User: The target is a YchJ family protein from Actinomycetes.

Target sequence: MAPTAERLMRSRFTAFARNDIDHLLRSWHPSTRPALLEPYAGLRWYRLDILRTERGGPFDRDGVVEFRAFHKGDRVGEQHEVSSFVREDGAWFYVAAF

Starting nanobody, numbered sequentially along the chain: EVQLVESGGGLVQPGGSLRLSCAASGFTISSYTMAWFRQAPGKEREFVAESEVGKEPEYGASVVGRFTMSRDDSKNTVYLQMNSLRAEDTAVYYCAANDPGYSLRGLYYWGQGTLVTVSS

The predicted pose of the binder on its target:
Amino acid sequence: MAPTAERLMRSRFTAFARNDIDHLLRSWHPSTRPALLEPYAGLRWYRLDILRTERGGPFDRDGVVEFRAFHKGDRVGEQHEVSSFVREDGAWFYVAAF
Amino acid sequence: EVQLVESGGGLVQPGGSLRLSCAASGFTISSYTMAWFRQAPGKEREFVAESEVGKEPEYGASVVGRFTMSRDDSKNTVYLQMNSLRAEDTAVYYCAANDPGYSLRGLYYWGQGTLVTVSS
């Protein structure tokens, strides 16, 4: 279990890079968890830059992580995202991106 | 239940045109990233076009200038206008949808596909 929202975001980035759908779904808060996902393997995620965090520490109930994620493959690019997380029953979950 | 249903595929001669449609149900396309991909026999699925909410569509290098993606939110439908078709455009074309709230792009709901054959 990730001790912080940032650590969860980093583990989810690795899961995106490895197409580890099980980890993505388990770390997704039930309120926003998708029912069916199929990955597209033509994008290769290779770099994650954490830009800032708001709360998300070991004893916080929620958190925000802002980051840039970089991909290559069929196209080269980046994605800038602000993601929200909540901590429930001792575990962090991803909720949504803005 | 999320569903994407493509239509409009068929046999067309080189240099011809074809318009594909993708009707969505179970969600409203106005809040989703919508995309077209294709897969030729024996090849990996290839990016064709993507329309993020509020942005102009992006196109794969092999189709830019020839294909145009558009949306009609009132019909919950996306389109792919394909002009100046070539033999190498022969493929099954898939509509795909990504909820921006699903974090990183690359996870999609997929349609069943519609076959486009470019041949004399």

Model: Every structure and binding effect discussed here is a computational prediction, not a measurement.

User: What does T28S do? The binder's Thr28, in CDR1, has no steady contact with the target.

Model: It is predicted to be tolerated, with no real change. Ser28 makes no steady contact either, so the lost methyl probably matters little. The starting sequence remains the working design.

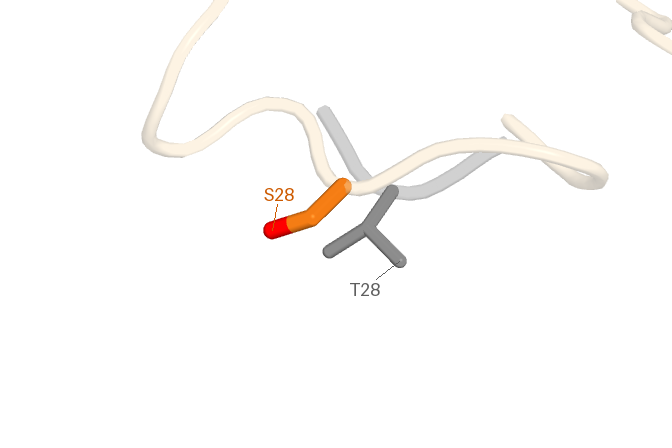
T28S, with no target residue near enough to draw; close-ups show old side chains gray, new ones orange and target residues blue. Only one of the repeated predictions is pictured each time, with dashes for its possible hydrogen bonds; the discussion ignores those that don't recur across predictions.

User: What about L104F? In CDR3, Leu104 packs against the target's Phe13, Phe16, Trp45, Phe67 and Ala69.

Model: This design underperforms in silico and is dropped. Phe104 keeps those partners and also reaches the target's Met9, but a rigid ring may fit this hydrophobic pocket less comfortably than leucine.

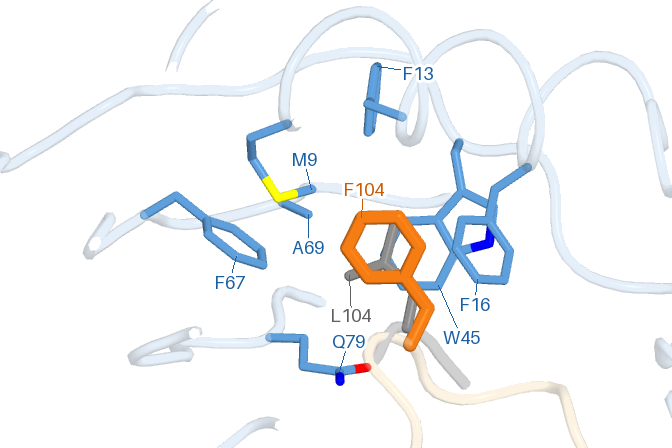
L104F among target residues Met9, Phe13, Phe16, Trp45, Phe67 and Ala69.

User: And E50S? Glu50, in CDR2, forms a salt bridge with the target's Arg75.

Model: That replacement is predicted to be severely damaging, so Glu50 stays. No reliable binding arrangement emerges, probably because serine is too short and lacks the charge to pair with arginine.

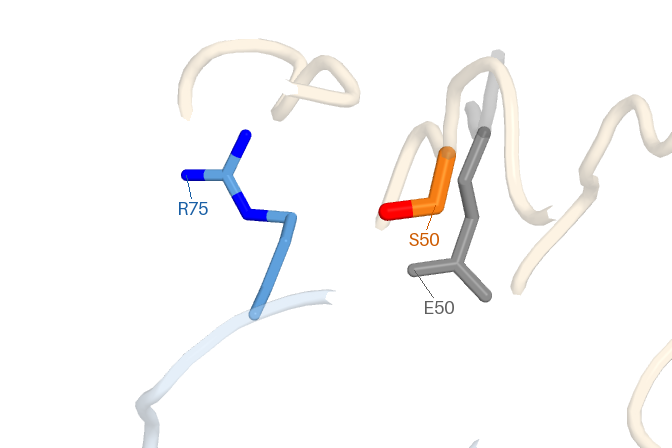
E50S beside the target's Arg75.

User: How does Y108Q fare? Tyr108 in CDR3 lies against the target's Tyr40 and makes a backbone-to-backbone hydrogen bond with its Glu38.

Model: It is expected to be a much weaker binder and is set aside. Its placement on the target is uncertain. Glutamine could still make the backbone bond, so the missing ring is the likelier cause.

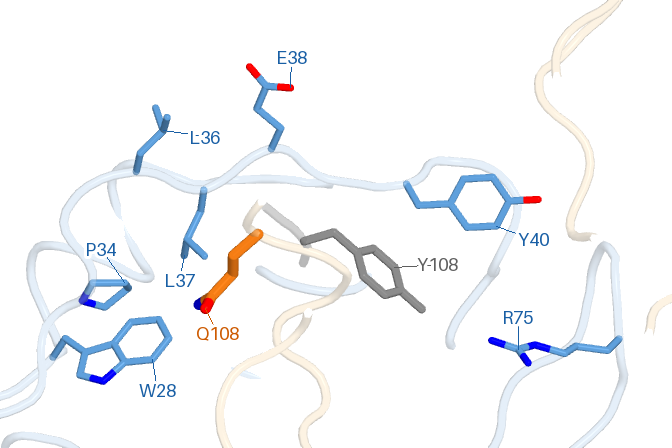
Y108Q laid onto the earlier design's pose, near target residues Glu38 and Tyr40.

User: What happens with R105H? Arg105 in CDR3 packs against the target's Leu43 and Trp45, hydrogen-bonds to His71, and bonds through its backbone to Trp45 and Gln79. It also sits near the target's like-charged Arg75.

Model: The modelled interface deteriorates sharply, so Arg105 is kept. No dependable pose is found. Arginine's long, flexible reach seems to be worth more than any relief from charge repulsion.

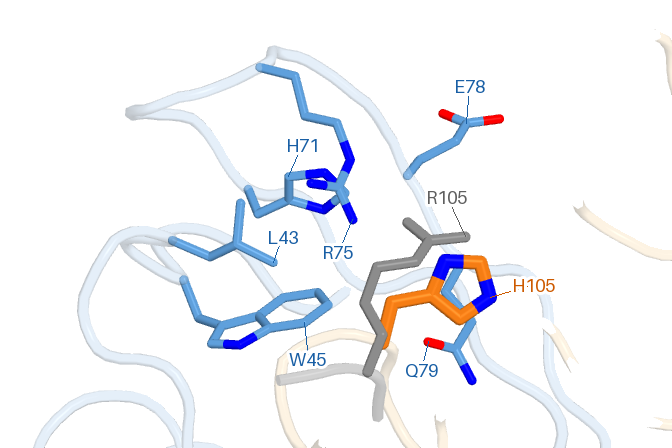
R105H near target residues Leu43, Trp45, His71, Arg75 and Gln79.

User: What about L107S? Leu107 in CDR3 rests on the target's Phe16, Trp28, Leu37 and Pro39.

Model: This is expected to reduce affinity greatly and is not kept. The complex cannot be modelled with confidence. A small polar serine would probably leave that nonpolar patch uncovered.

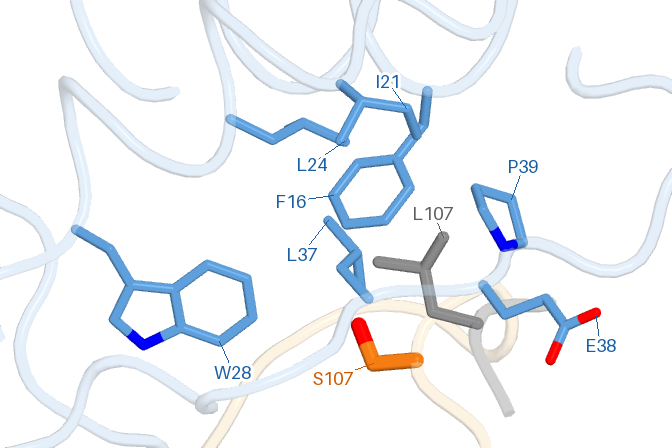
L107S with target residues Phe16, Trp28, Leu37 and Pro39.

User: And L107Y, on that same patch?

Model: It also underperforms badly in silico, so Leu107 stays. Again the pose is unreliable. With both smaller and larger side chains failing, the site appears to favor leucine's size and nonpolar character.

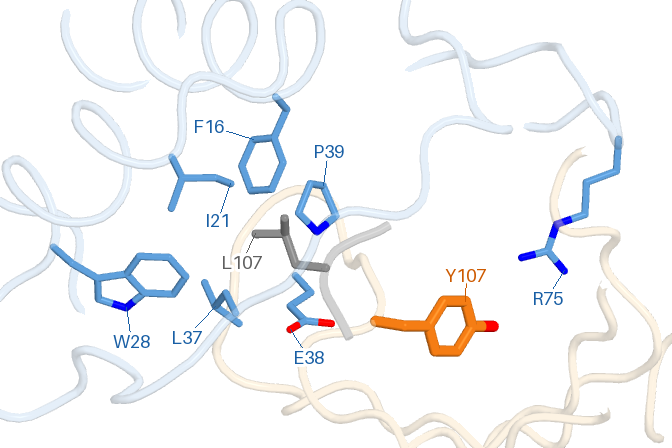
L107Y laid onto the earlier design's pose, near target residues Phe16, Trp28, Leu37 and Pro39.

User: What does L104Y do, in the largely aromatic target pocket that holds Leu104?

Model: It is predicted to be highly damaging and is discarded. No convincing pose remains. Tyrosine plausibly adds the cost of burying a hydroxyl to the awkward fit suggested by phenylalanine.

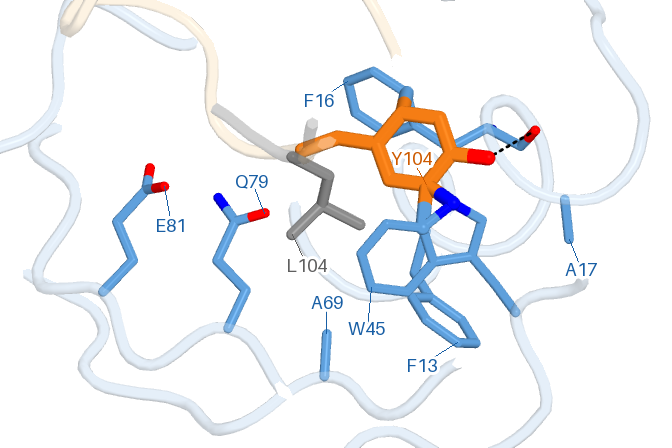
L104Y near target residues Phe13, Phe16, Trp45 and Ala69.

User: How about Y109V? Tyr109 in CDR3 only grazes the target's Pro34 and Leu36.

Model: This is predicted to be neutral, and the working design stands. Val109 has no steady contact. The binder's Arg105 gains a hydrogen bond to the target's Gln79 and loses the one to His71, while binder Arg45 stops packing on target Tyr40 and binder Ser103 loses its bond to target Tyr94. Position 109 seems peripheral.

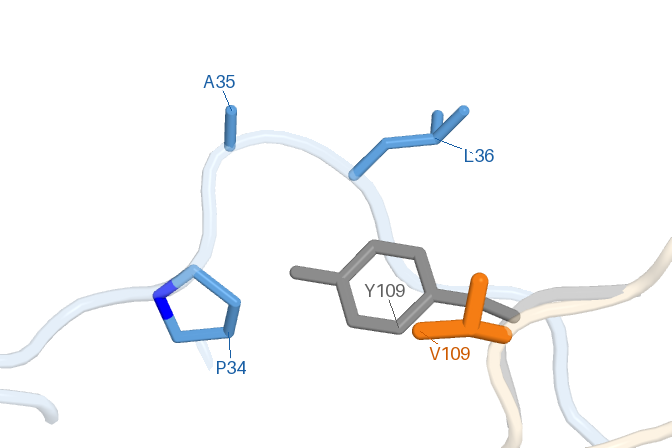
Y109V near target residues Pro34, Ala35 and Leu36.

User: What about R105Y with G106V? Arg105 lies along the target's Leu43 and Trp45, and neighboring Gly106 makes a backbone-to-backbone bond with the target's Tyr40.

Model: The pair is expected to reduce affinity drastically, and neither is kept. There is no trustworthy pose. Losing arginine could be enough, as R105H suggests, so the valine's own effect is unknown.

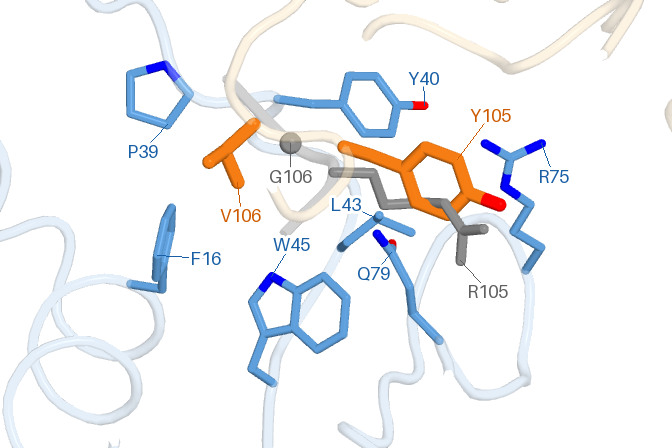
R105Y and G106V near target residues Tyr40, Leu43, Trp45 and Gln79.

User: And Y102R with L107F? Tyr102 in CDR3 packs against the target's Trp28, Pro34 and Leu37, beside the patch under Leu107.

Model: This design is expected to be a weaker binder and is dropped. Its pose is uncertain. Either a charge on a nonpolar surface or an oversized ring at 107 could be responsible.

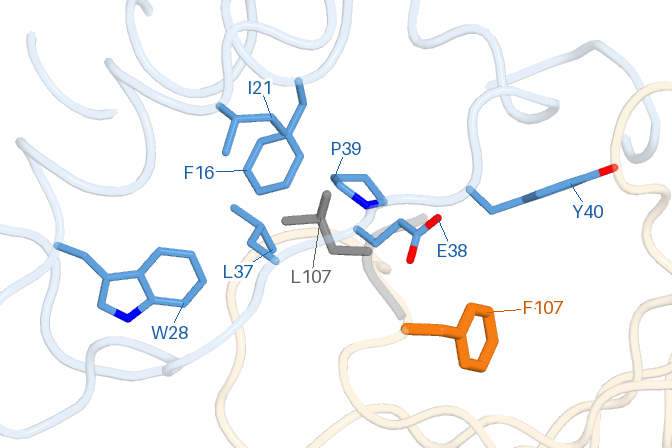
L107F near target residues Phe16, Trp28, Leu37 and Pro39.

User: What does S103G do? Ser103 in CDR3 touches the target's Phe16 and Tyr94, hydrogen-bonds to Glu81, and bonds through its backbone to Gln79 and Tyr94.

Model: It is predicted to be tolerated, with no clear gain, so it is not adopted here. Gly103 keeps only the backbone bonds, while the binder's Gly101 gains one to the backbone of the target's Ala97. That may offset the lost side-chain contacts.

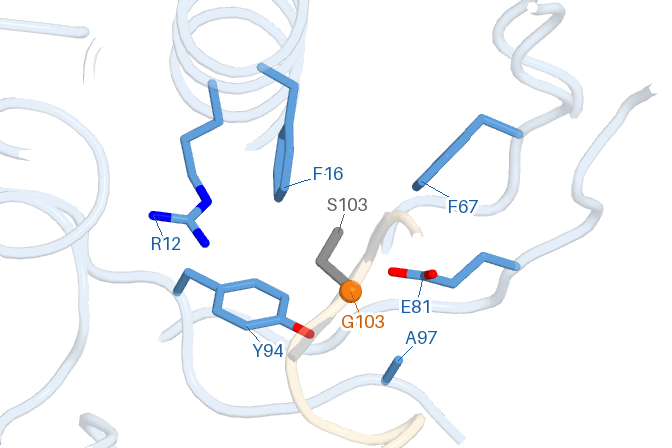
S103G near target residues Phe16, Glu81, Tyr94 and Ala97.

User: How do N98S and Y102W fare together? Asn98 in CDR3 has no steady target contact, and Tyr102 covers the target's Trp28, Pro34 and Leu37.

Model: They are predicted to be advantageous, and this becomes the working design. Ser98 makes no steady contact, Trp102 keeps the same partners, and the binder's Arg105 now packs against the target's Gln79. The broader indole may cover the patch better, or Ser98 may help shape the loop; their effects cannot be separated.

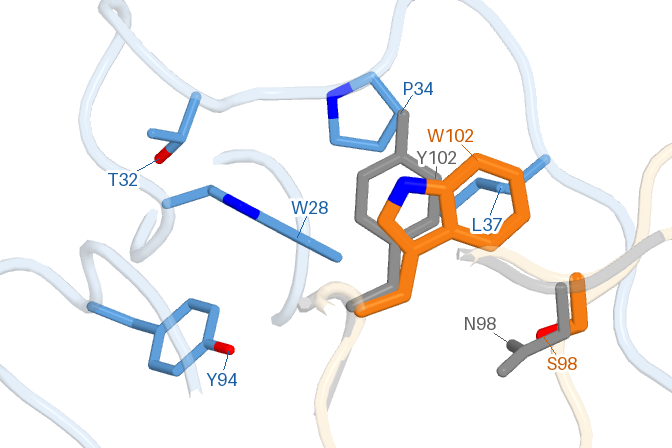
Y102W and N98S, with target residues Trp28, Pro34 and Leu37.

User: What about G101Y? Gly101 in CDR3 bonds through its backbone to the target's Tyr94.

Model: Predicted affinity is essentially unchanged, so Gly101 stays. Tyr101 keeps the bond and adds packing against the target's Ala96. There seems to be room for a ring, but little to gain from it.

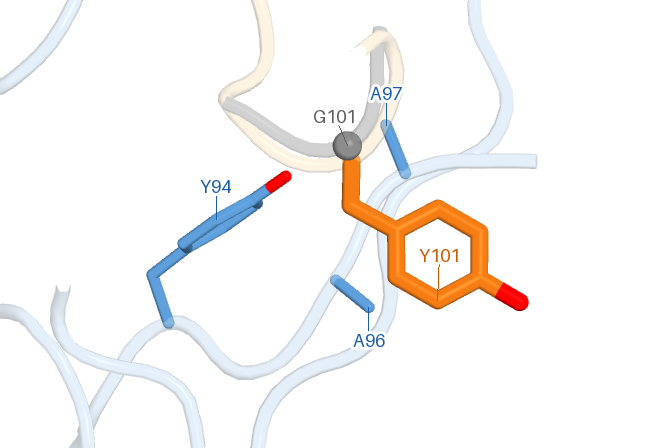
G101Y near target residues Tyr94, Ala96 and Ala97.

User: And S103K? Ser103 still touches the target's Phe16 and bonds to its Gln79, Glu81 and Tyr94.

Model: The modelled interface deteriorates greatly, and the replacement is rejected. Lys103 keeps the Gln79 bond and lies against the target's Glu81 and Ala97 without forming a salt bridge, losing its Phe16 and Tyr94 contacts. Binder Leu104 leaves target Ala69, and binder Arg105 presses against target Arg75. The long side chain probably displaces the loop.

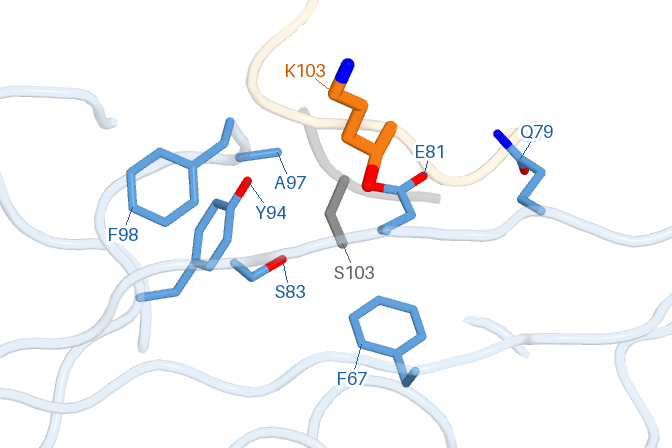
S103K near target residues Gln79, Glu81, Tyr94 and Ala97.

User: What does S103G do to those same serine contacts, now that the binder carries Ser98 and Trp102?

Model: Here it outperforms the working design in silico and takes its place. Gly103 keeps just the backbone bonds to the target's Gln79 and Tyr94, and the binder's Leu104 gains packing against Gln79. Glycine may let the altered loop settle closer, though the contacts do not fully explain why it was neutral before.

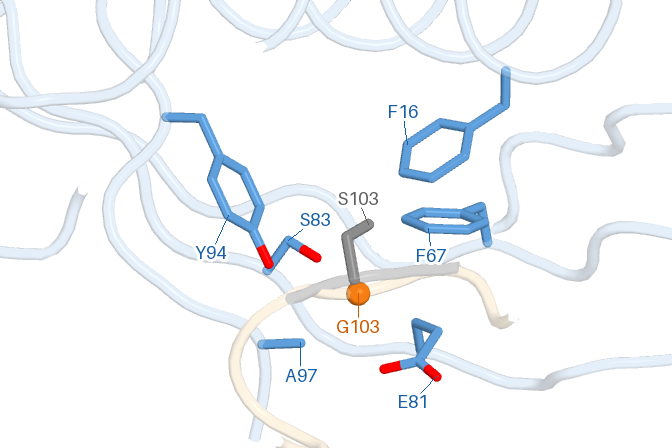
S103G near target residues Phe16, Phe67, Glu81 and Tyr94.

User: How about Y108W with Y109F? Tyr108 packs on the target's Tyr40 and bonds to its Glu38 backbone, while Tyr109 now rests against its Leu36.

Model: Together they are predicted to be damaging, and both tyrosines stay. Phe109 still touches Leu36. Trp108 keeps the backbone bond but loses Tyr40, and the binder's framework Trp110 loses its bond to the Glu38 backbone. Position 108 is the likelier cause, since 109 accepted valine, but this is not isolated.

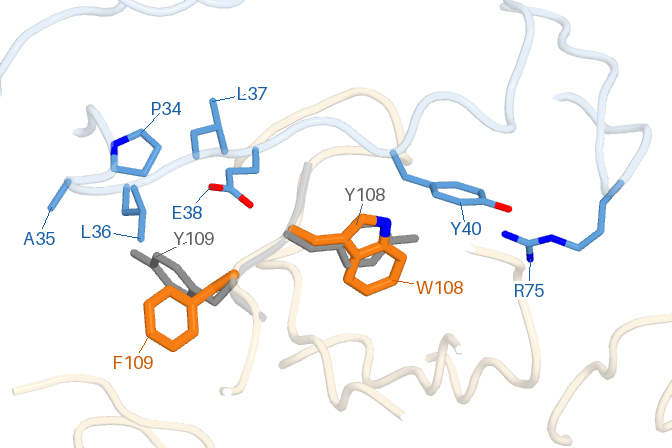
Y108W and Y109F near target residues Leu36, Glu38 and Tyr40.

User: What happens with G106Y? Gly106 contributes only its bond to the backbone of the target's Tyr40.

Model: It is expected to enhance affinity and joins the working design. Tyr106 keeps that bond, packs against the target's Phe16, Asn19, Ile21, Leu24, Pro39 and Ala41, and hydrogen-bonds to Asn19. The binder gives up backbone bonds from Phe47 to target Asp74 and from Tyr108 to target Glu38, and its Leu107 leaves Phe16. Filling a vacant, mostly hydrophobic hollow apparently outweighs those losses.

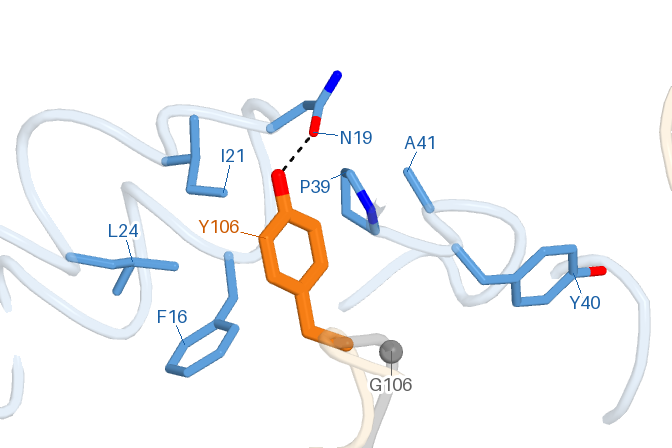
G106Y among target residues Phe16, Asn19, Ile21, Leu24, Pro39 and Ala41.

User: And W102M with L104K? Trp102 covers the target's Trp28, Pro34 and Leu37, while Leu104 fills the pocket lined by its Phe13, Phe16, Trp45 and Phe67.

Model: This is expected to be a far weaker binder, and neither replacement is kept. It cannot be placed reliably on the target. Burying lysine's charge is a plausible cause, though losing the indole may contribute.

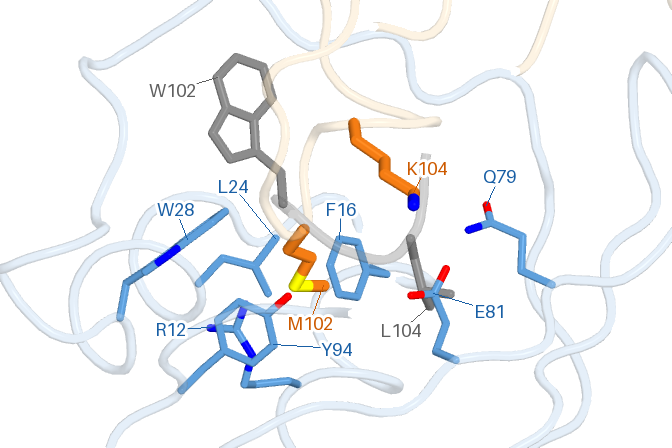
W102M and L104K laid onto the earlier design's pose, near target residues Phe16, Trp28 and Gln79.

User: Which design is best overall?

Model: The one carrying N98S, Y102W, S103G and G106Y. It is predicted to be a much stronger binder than the start, and its interface is modelled with confidence.

Its sequence: EVQLVESGGGLVQPGGSLRLSCAASGFTISSYTMAWFRQAPGKEREFVAESEVGKEPEYGASVVGRFTMSRDDSKNTVYLQMNSLRAEDTAVYYCAASDPGWGLRYLYYWGQGTLVTVSS

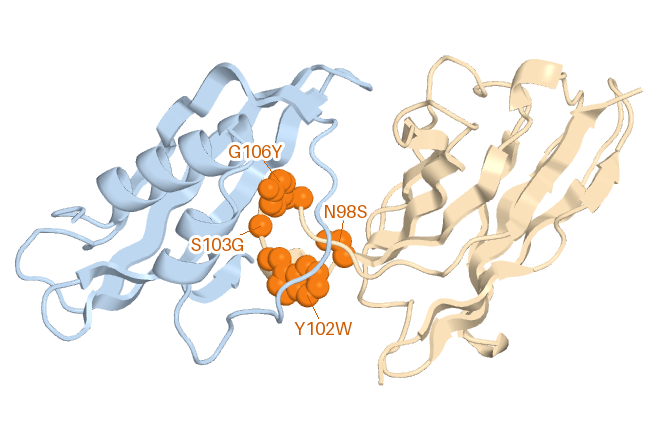
The final complex, with the target pale blue, the binder pale orange and side chains that differ from the start as orange spheres.

User: What does this target want from a binder?

Model: The predictions favor a CDR3 that fits the target's hydrophobic surface closely. Binder positions 104 and 107 suit leucine, in the aromatic pocket and against the target's Trp28, Leu37 and Pro39 respectively. Position 102 suits an aromatic residue, with tryptophan favored alongside Ser98. In that setting 103 does best as glycine, bonding through its backbone. Tyrosine at 106 fills the hollow by the target's Asn19, and tyrosine at 108 packs against its Tyr40.

The predictions also favor keeping the binder's long Arg105, beside the target's Gln79, and its acidic Glu50, which together with Glu58 pairs with the target's Arg75. Binder positions 28, 101 and 109 look more permissive. The changes to avoid are rings or polar residues at 104 and 107, a long side chain at 103, and loss of the Glu50 salt bridge, the arginine at 105 or the tyrosine at 108.